# Side-chain changes in a minibinder against a Psychrobacter DUF4411 protein

The target is a DUF4411 domain-containing protein from Psychrobacter.

Target sequence: MIKYCIDTNAILDLCYRYYPPSIFKNVWDDLEASILSRHICFLISEHIYEEVKDKIILMKYDESIFTQFMEEFNVSKIYKKDYKIDLIQIQAELLNITQLNSSISRNEDDLSNICVAKNENATVITAEQGSQLKITDPNYKRLKIPDTCEHYSVKCQNWISLFQYIGL

Starting binder sequence: SDEDEDDLSDEEKKYAAKQLILMIKFLIKKQEEKGDKQTVKNLKSYLKKVKKDGKRAFKRYKFMKKKLGDVVDLDEMDAFIEKNL

Modelled complex:
């Protein structure tokens, strides 16, 4: 089973911004078929689920498309009670090794998804670009998902890498 | 903030490190009772790191305690820590 943890902006990119099903039905159909045939599993943390719903309300997006994403791809929501201590531990560790205190609190949603990915041996899907610096570098200025994934030995990629893997 | 840690004496830093260690040990105990093997594994790994590197222990302790209020009985945790200091 190949597991992917999808971050908030990646979900919004697929559903609304770049690959909406009204225009890219073939992408959605191929993803659904590949989930079944390749034994792919999509996961999101409950933090990510809530953040997506908040963004849908804010941007006045059609929530039915997010419902379609959850149902059509059989997305598993991982509940806060199942990872909250692990998340708190990761945040406390990052307080020790970085100078980014407020960033660690503000990035809780992203860190929850990385935490779930670490526990599940999943690959994170994100649109975010990493830096060339390790998060322990004194010149490291802003917590980035790919750099944090690298620190925890969690694989990190974008949608395009997944589309290439499944032959889109 | 980081200012609180910078003002601590060596003795205060050692005390904060011991508090943090005991907090993690309490969490391990509680997660073992629940049978949460993944969280126990993660906490044991973190405990080893904290024993090797006690930097910012007071700040980490405060952060974790603030977040744990929804997850554990804080009075029980505080009693465990106090008993074992």

All structures and binding outcomes here come from computed models of the complex, not from measurements.

## Round 1: Tyr46Leu, Lys67Arg

The binder takes leucine in place of Tyr46, which lies against target Gln89 and Glu93, and arginine in place of Lys67, which touches target Ile88 and pairs with Glu108. Predicted affinity decreases sharply, so the starting design remains the parent. Both glutamate contacts disappear, and either loss could contribute.

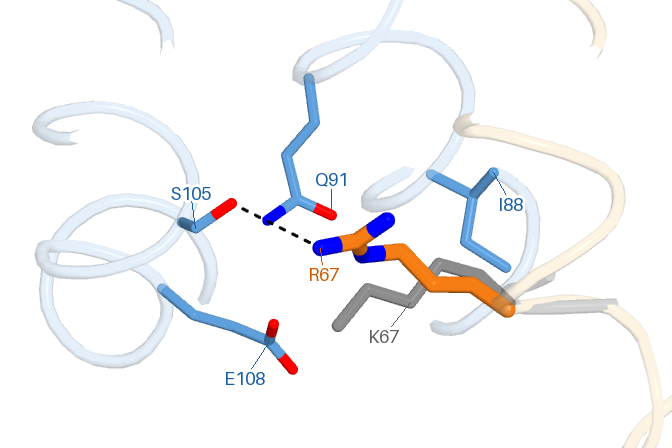
Arginine in place of Lys67 near target Ile88 and Glu108, with the old side chain gray, the new orange and target residues blue. These views use one predicted model apiece and draw its polar contacts as dashes; a bond that most other predictions lack is treated as absent in the text.

## Round 2: Asn42Tyr, Arg56His

Tyrosine goes in place of Asn42, which hydrogen-bonds to target Asp86 and Asn119, and histidine in place of Arg56, which bonds to the target backbone at Leu95 and Thr98. The pair is predicted to be very damaging. No reliable binding arrangement emerges, possibly because these hydrogen bonds need the original side-chain geometry.

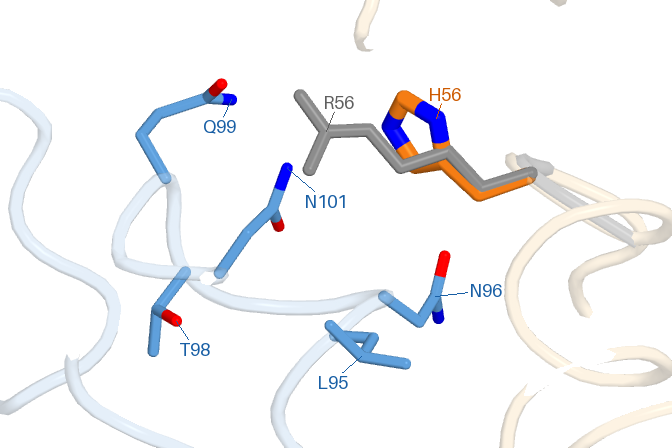
Histidine in place of Arg56, overlaid on the parent's pose near target Leu95, Asn96 and Thr98.

## Round 3: Asp2Ala, Leu43Lys, Phe63Tyr

This round puts alanine in place of peripheral Asp2, lysine in place of Leu43, which touches target Ile85, and tyrosine in place of Phe63, which covers target Gln91, Ala92 and Leu95. The modelled interaction gets much weaker. The binder's placement becomes uncertain; a charge or hydroxyl may be costly against these largely nonpolar partners.

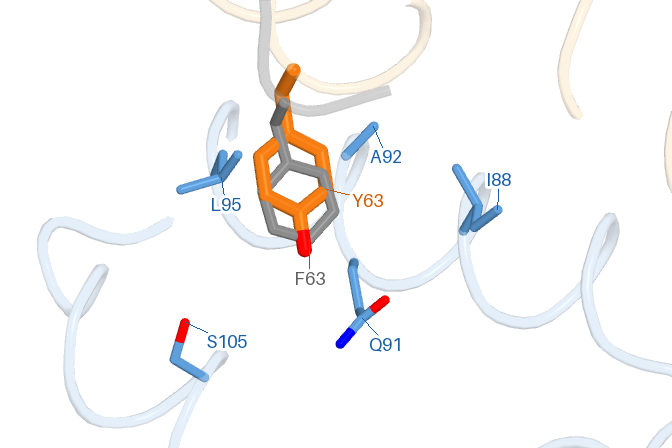
Tyrosine in place of Phe63, beside target Gln91, Ala92 and Leu95.

## Round 4: Tyr46Arg, Asp53Leu, Phe63Leu

Arginine in place of Tyr46 and leucine in place of Phe63 remove both rings from the target helix spanning Gln89 to Leu95. Leucine also goes in place of Asp53, a hydrogen-bond partner of target Asn96. Together they are expected to hurt greatly. Lost aromatic packing is a plausible cause, though the model is too uncertain to show contacts.

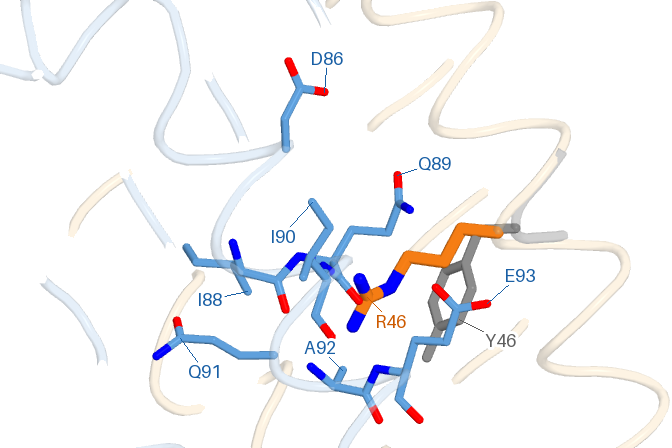
Arginine in place of Tyr46, superimposed on the parent's pose near target Gln89 and Glu93.

## Round 5: Phe63Ser

The only change is serine in place of Phe63, the ring over target Gln91, Ala92 and Leu95. Predicted affinity decreases steeply, with no dependable docking. Small, polar serine presumably cannot cover this patch, which suggests that the ring is an anchor.

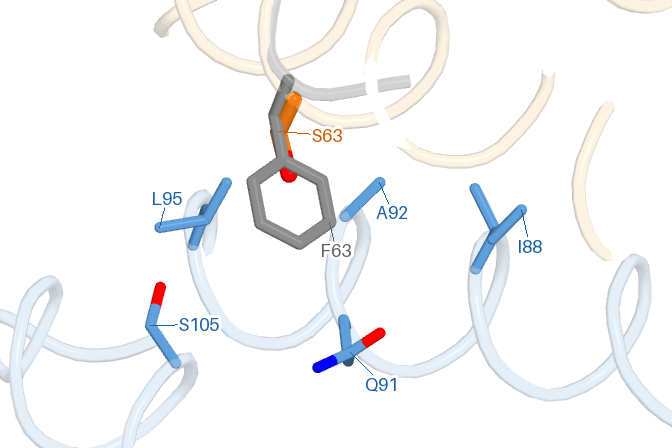
Serine in place of Phe63, overlaid on the parent's pose near target Ala92 and Leu95.

## Round 6: Asn42His, Lys59Ile

Histidine stands in place of Asn42, which bridges target Asp86 and Asn119, and isoleucine in place of Lys59, which touches target Leu95 and bonds to Asn101. The modelled interaction gets weaker. The histidine still bonds to target Asp86, but the links to Asn119 and Asn101 vanish, and this thinner polar network may explain the decline.

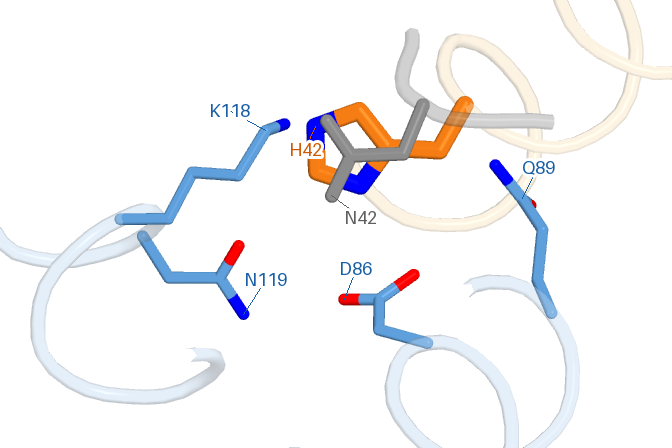
Histidine in place of Asn42, near target Asp86 and Asn119.

## Round 7: Gln38Arg

Arginine goes in place of Gln38, which rests on target Asn119 from the binder's second helix. The change is predicted to be advantageous, and this variant becomes the parent. Arginine keeps that contact and adds a salt bridge to target Glu120, which probably outweighs contacts lost elsewhere with target Asp86 and Lys84.

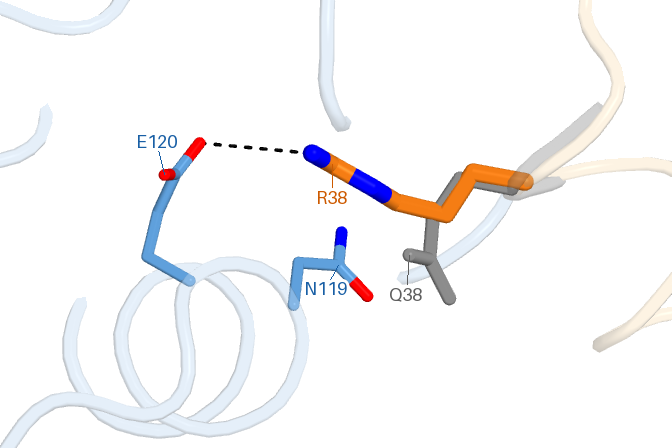
Arginine in place of Gln38, with target Asn119 and Glu120.

## Round 8: Asp36Arg, Arg60Gln

The binder receives arginine in place of Asp36, a loop residue without a steady partner, and glutamine in place of Arg60, which lies against target Ala92 and Asn96. Predicted affinity increases, and both changes are carried forward. Binder Arg36 hydrogen-bonds to the backbone of target Lys81, while Gln60 keeps the packing and bonds to target Asn96. Either bond could account for the gain.

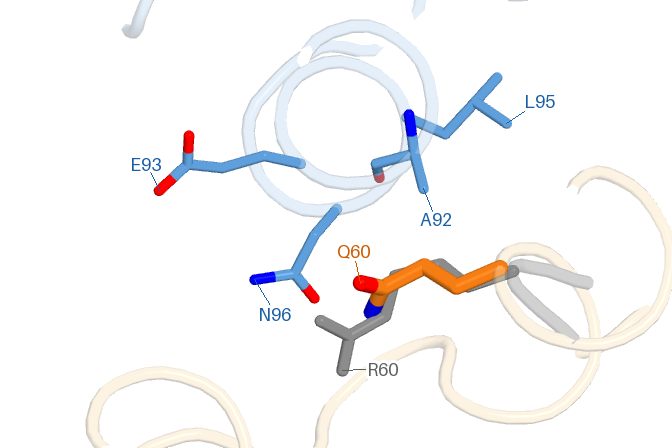
Glutamine in place of Arg60, beside target Ala92 and Asn96.

## Round 9: Glu11Ala

Alanine goes in place of Glu11, a first-helix residue with no lasting target contact. The change is predicted to be tolerated, but the parent stays. Alanine finds no partner either, which likely explains the indifference.

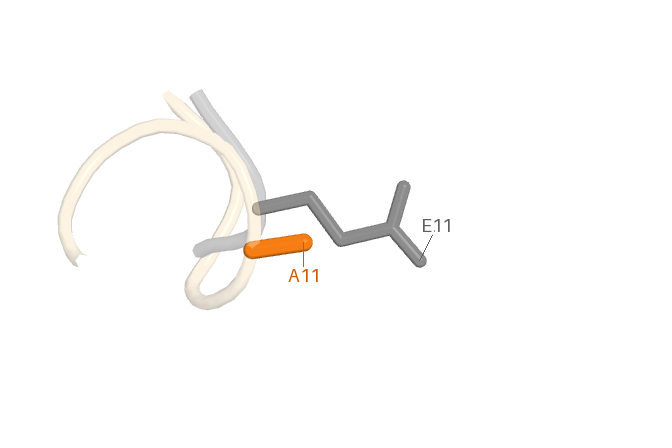
Alanine in place of Glu11, with no target residue nearby.

## Round 10: Gln31Met, Tyr46Phe, Lys67Glu

This variant has methionine in place of Gln31, on target Ile85; phenylalanine in place of Tyr46, on target Gln89 and Glu93; and glutamate in place of Lys67, the partner of target Glu108. The modelled interaction gets stronger, giving a new parent.

Methionine and phenylalanine preserve the packing with less polar side chains. Binder Glu67 forms a salt bridge with target Lys84, though the like-charged Glu108 remains close. Easier burial and the new pairing may both help, but their shares cannot be separated.

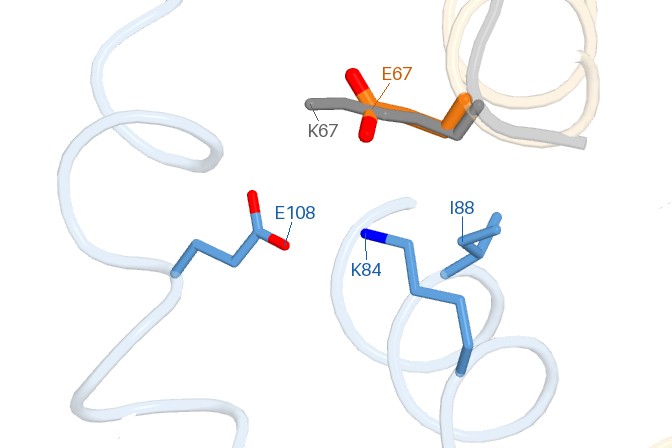
Glutamate in place of Lys67, among target Lys84, Ile88 and Glu108.

## Round 11: Gln60Ser

Serine is tried in place of Gln60, which touches target Ala92 and Asn96. This is expected to hurt. Serine retains a hydrogen bond to the target's Ala92 backbone but appears too short to rest against Asn96.

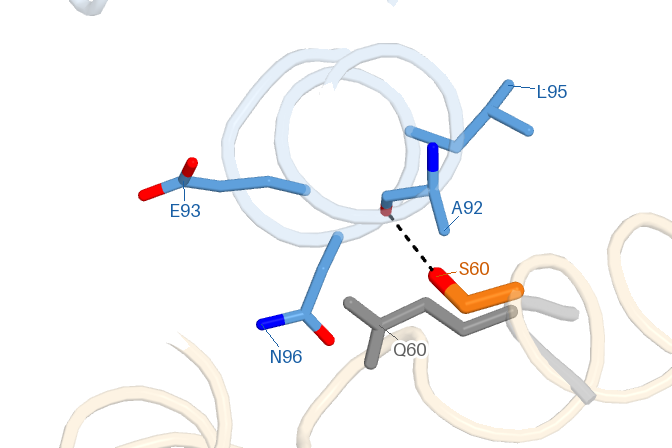
Serine in place of Gln60, near target Ala92 and Asn96.

## Round 12: Leu27His, Met64Glu, Val71Leu

Histidine comes in place of Leu27, on target Ile85; glutamate in place of Met64, on target Ile88 and Ala92; and leucine in place of Val71, on target Lys84 and Ile85. The set is predicted to be severely damaging. No trustworthy complex results, perhaps because polar groups now face a hydrophobic surface.

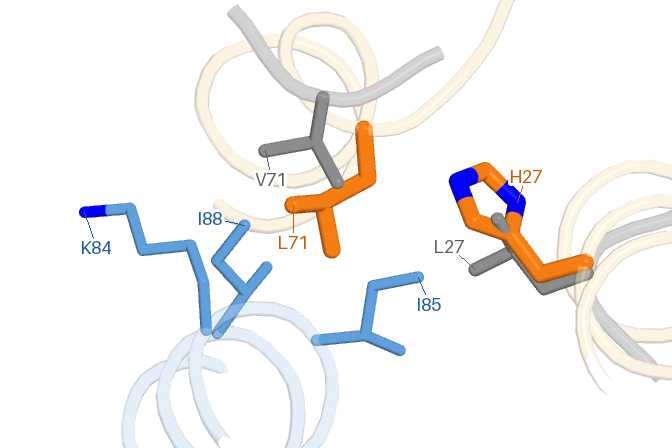
Leucine in place of Val71 and histidine in place of Leu27, overlaid on the parent's pose near target Lys84, Ile85 and Ile88.

## Round 13: Ser1Leu, Asp53Thr, Leu68Met

The changes are leucine in place of Ser1, which grazes target Asn101; threonine in place of Asp53, bonded to target Asn96; and methionine in place of Leu68, on target Ile88. Predicted affinity decreases. Only methionine keeps a steady contact, so the lost hydrogen bond is one possible cause.

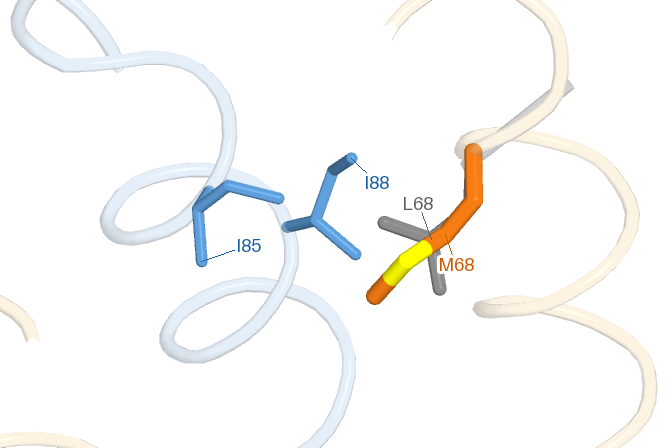
Methionine in place of Leu68, beside target Ile85 and Ile88.

## Round 14: Lys55Arg, Phe63Ser, Glu67Arg

Arginine goes in place of both Lys55, which brushes target Asn96, and Glu67, paired with target Lys84. Serine again stands in place of Phe63, over target Ala92 and Leu95. The modelled interaction gets weaker. Serine gives up most of the ring's packing, yet the binder stays docked this time, perhaps because its Arg67 engages target Gln91 and Glu108.

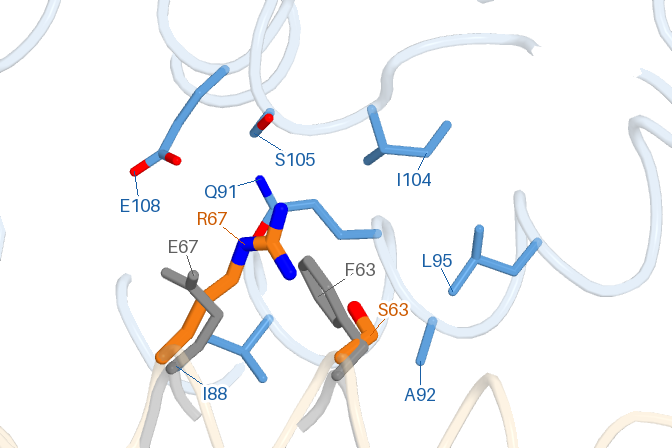
Arginine in place of Glu67 and serine in place of Phe63, near target Gln91, Leu95 and Glu108.

## Round 15: Phe46Asn, Met64Leu, Val71Met

Asparagine in place of Phe46 alters the contact with target Gln89 and Glu93. It comes with leucine in place of Met64 and methionine in place of Val71, which touch target Ile88 and Ile85 respectively. The combination is expected to hurt badly. Both nonpolar replacements keep their partners, whereas asparagine only skims target Gln89, making it the likeliest cause.

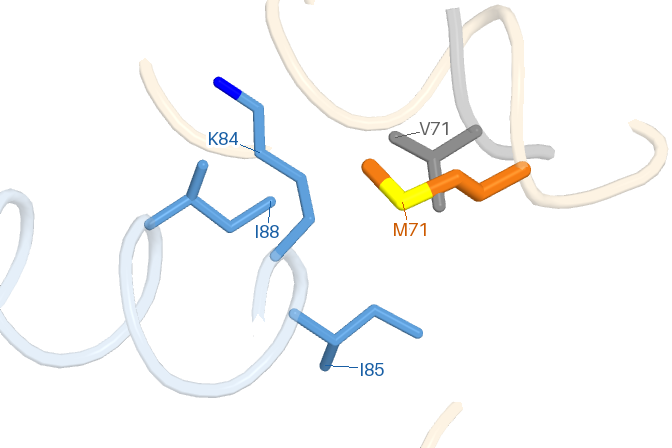
Methionine in place of Val71, beside target Lys84 and Ile85.

## Round 16: Phe46Ile

Isoleucine alone goes in place of Phe46, the ring on target Gln89 and Glu93. Predicted affinity decreases greatly. Isoleucine scarcely reaches the glutamine and misses the glutamate, suggesting that this site needs a broad ring and that hydrophobicity is insufficient.

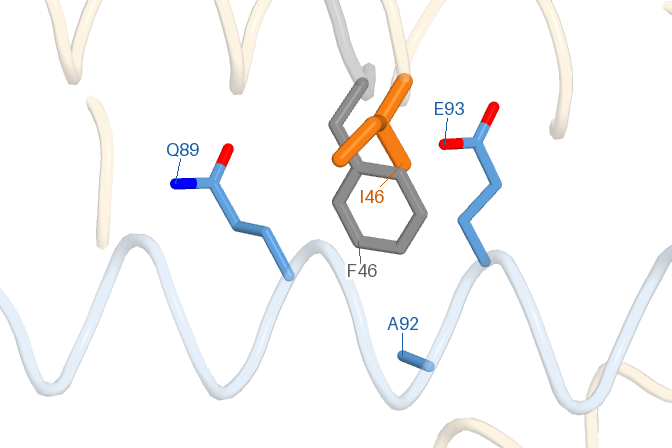
Isoleucine in place of Phe46, with target Gln89, Ala92 and Glu93.

## Round 17: Phe46Tyr, Arg56Gln, Phe63Leu

Tyrosine returns in place of Phe46, on target Gln89 and Glu93, alongside glutamine in place of Arg56, bonded to the target backbone, and leucine in place of Phe63, over target Ala92 and Leu95. The modelled interaction gets far weaker. Tyrosine and leucine keep the same partners, while glutamine loses the hydrogen bonds. That loss, leucine's smaller surface, or both may be responsible.

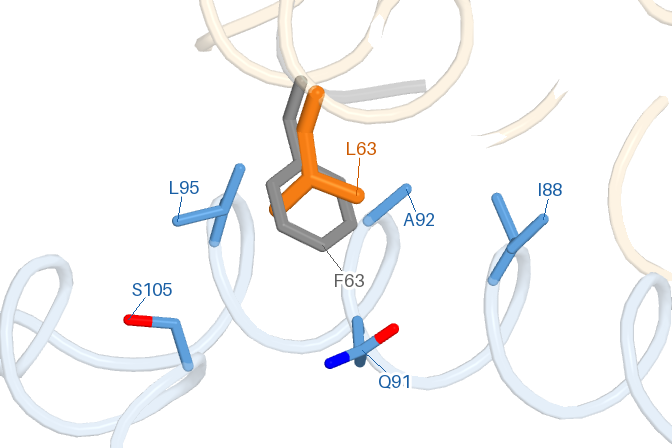
Leucine in place of Phe63, near target Gln91, Ala92 and Leu95.

## Round 18: Lys25Glu, Asp53Asn, Arg56Lys

Glutamate goes in place of Lys25, which has no steady target partner; asparagine in place of Asp53, bonded to target Asn96; and lysine in place of Arg56, bonded to target Leu95 and Thr98. The changes are predicted to be tolerated, and the parent is retained. The loop's hydrogen bonds disappear, so the contacts do not explain this result, which casts doubt on those bonds as the cause of earlier declines.

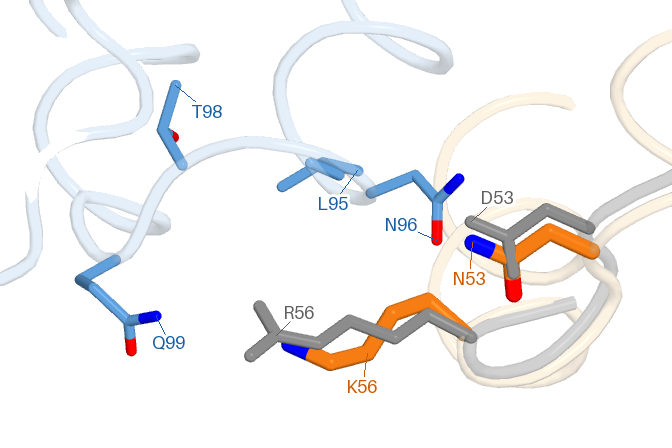
Lysine in place of Arg56 and asparagine in place of Asp53, near target Leu95, Asn96 and Thr98.

## The final design

The best design comes from round 10, with predicted affinity far above that of the start. Its new residues are Met31, Arg36, Arg38, Phe46, Gln60 and Glu67.

Final binder sequence: SDEDEDDLSDEEKKYAAKQLILMIKFLIKKMEEKGRKRTVKNLKSFLKKVKKDGKRAFKQYKFMKKELGDVVDLDEMDAFIEKNL

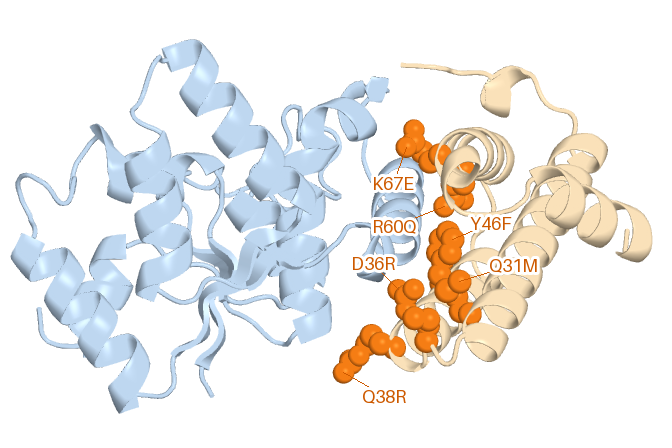
The final complex, with the target pale blue, the binder pale orange and the changed side chains as orange spheres.

## What the target wants

The predictions favor aromatic rings at binder positions 46, over target Gln89 and Glu93, and 63, over target Gln91, Ala92 and Leu95. Single changes support both, and phenylalanine suits each. On less direct evidence, they favor nonpolar side chains at binder positions 27, 31, 43, 64, 68 and 71, around target Ile85 and Ile88.

At the rim, the models prefer binder Arg38 near target Asn119, although its salt bridge does not persist in the final complex, and glutamine over serine at position 60. Binder Arg36, Asn42 and Glu67 find polar partners but are tested only in combination, and the hydrogen bonds of binder Asp53 and Arg56 appear dispensable in at least one setting. The changes to avoid are removing either ring and, more tentatively, putting charge at binder positions 43 and 64, against the target's isoleucines.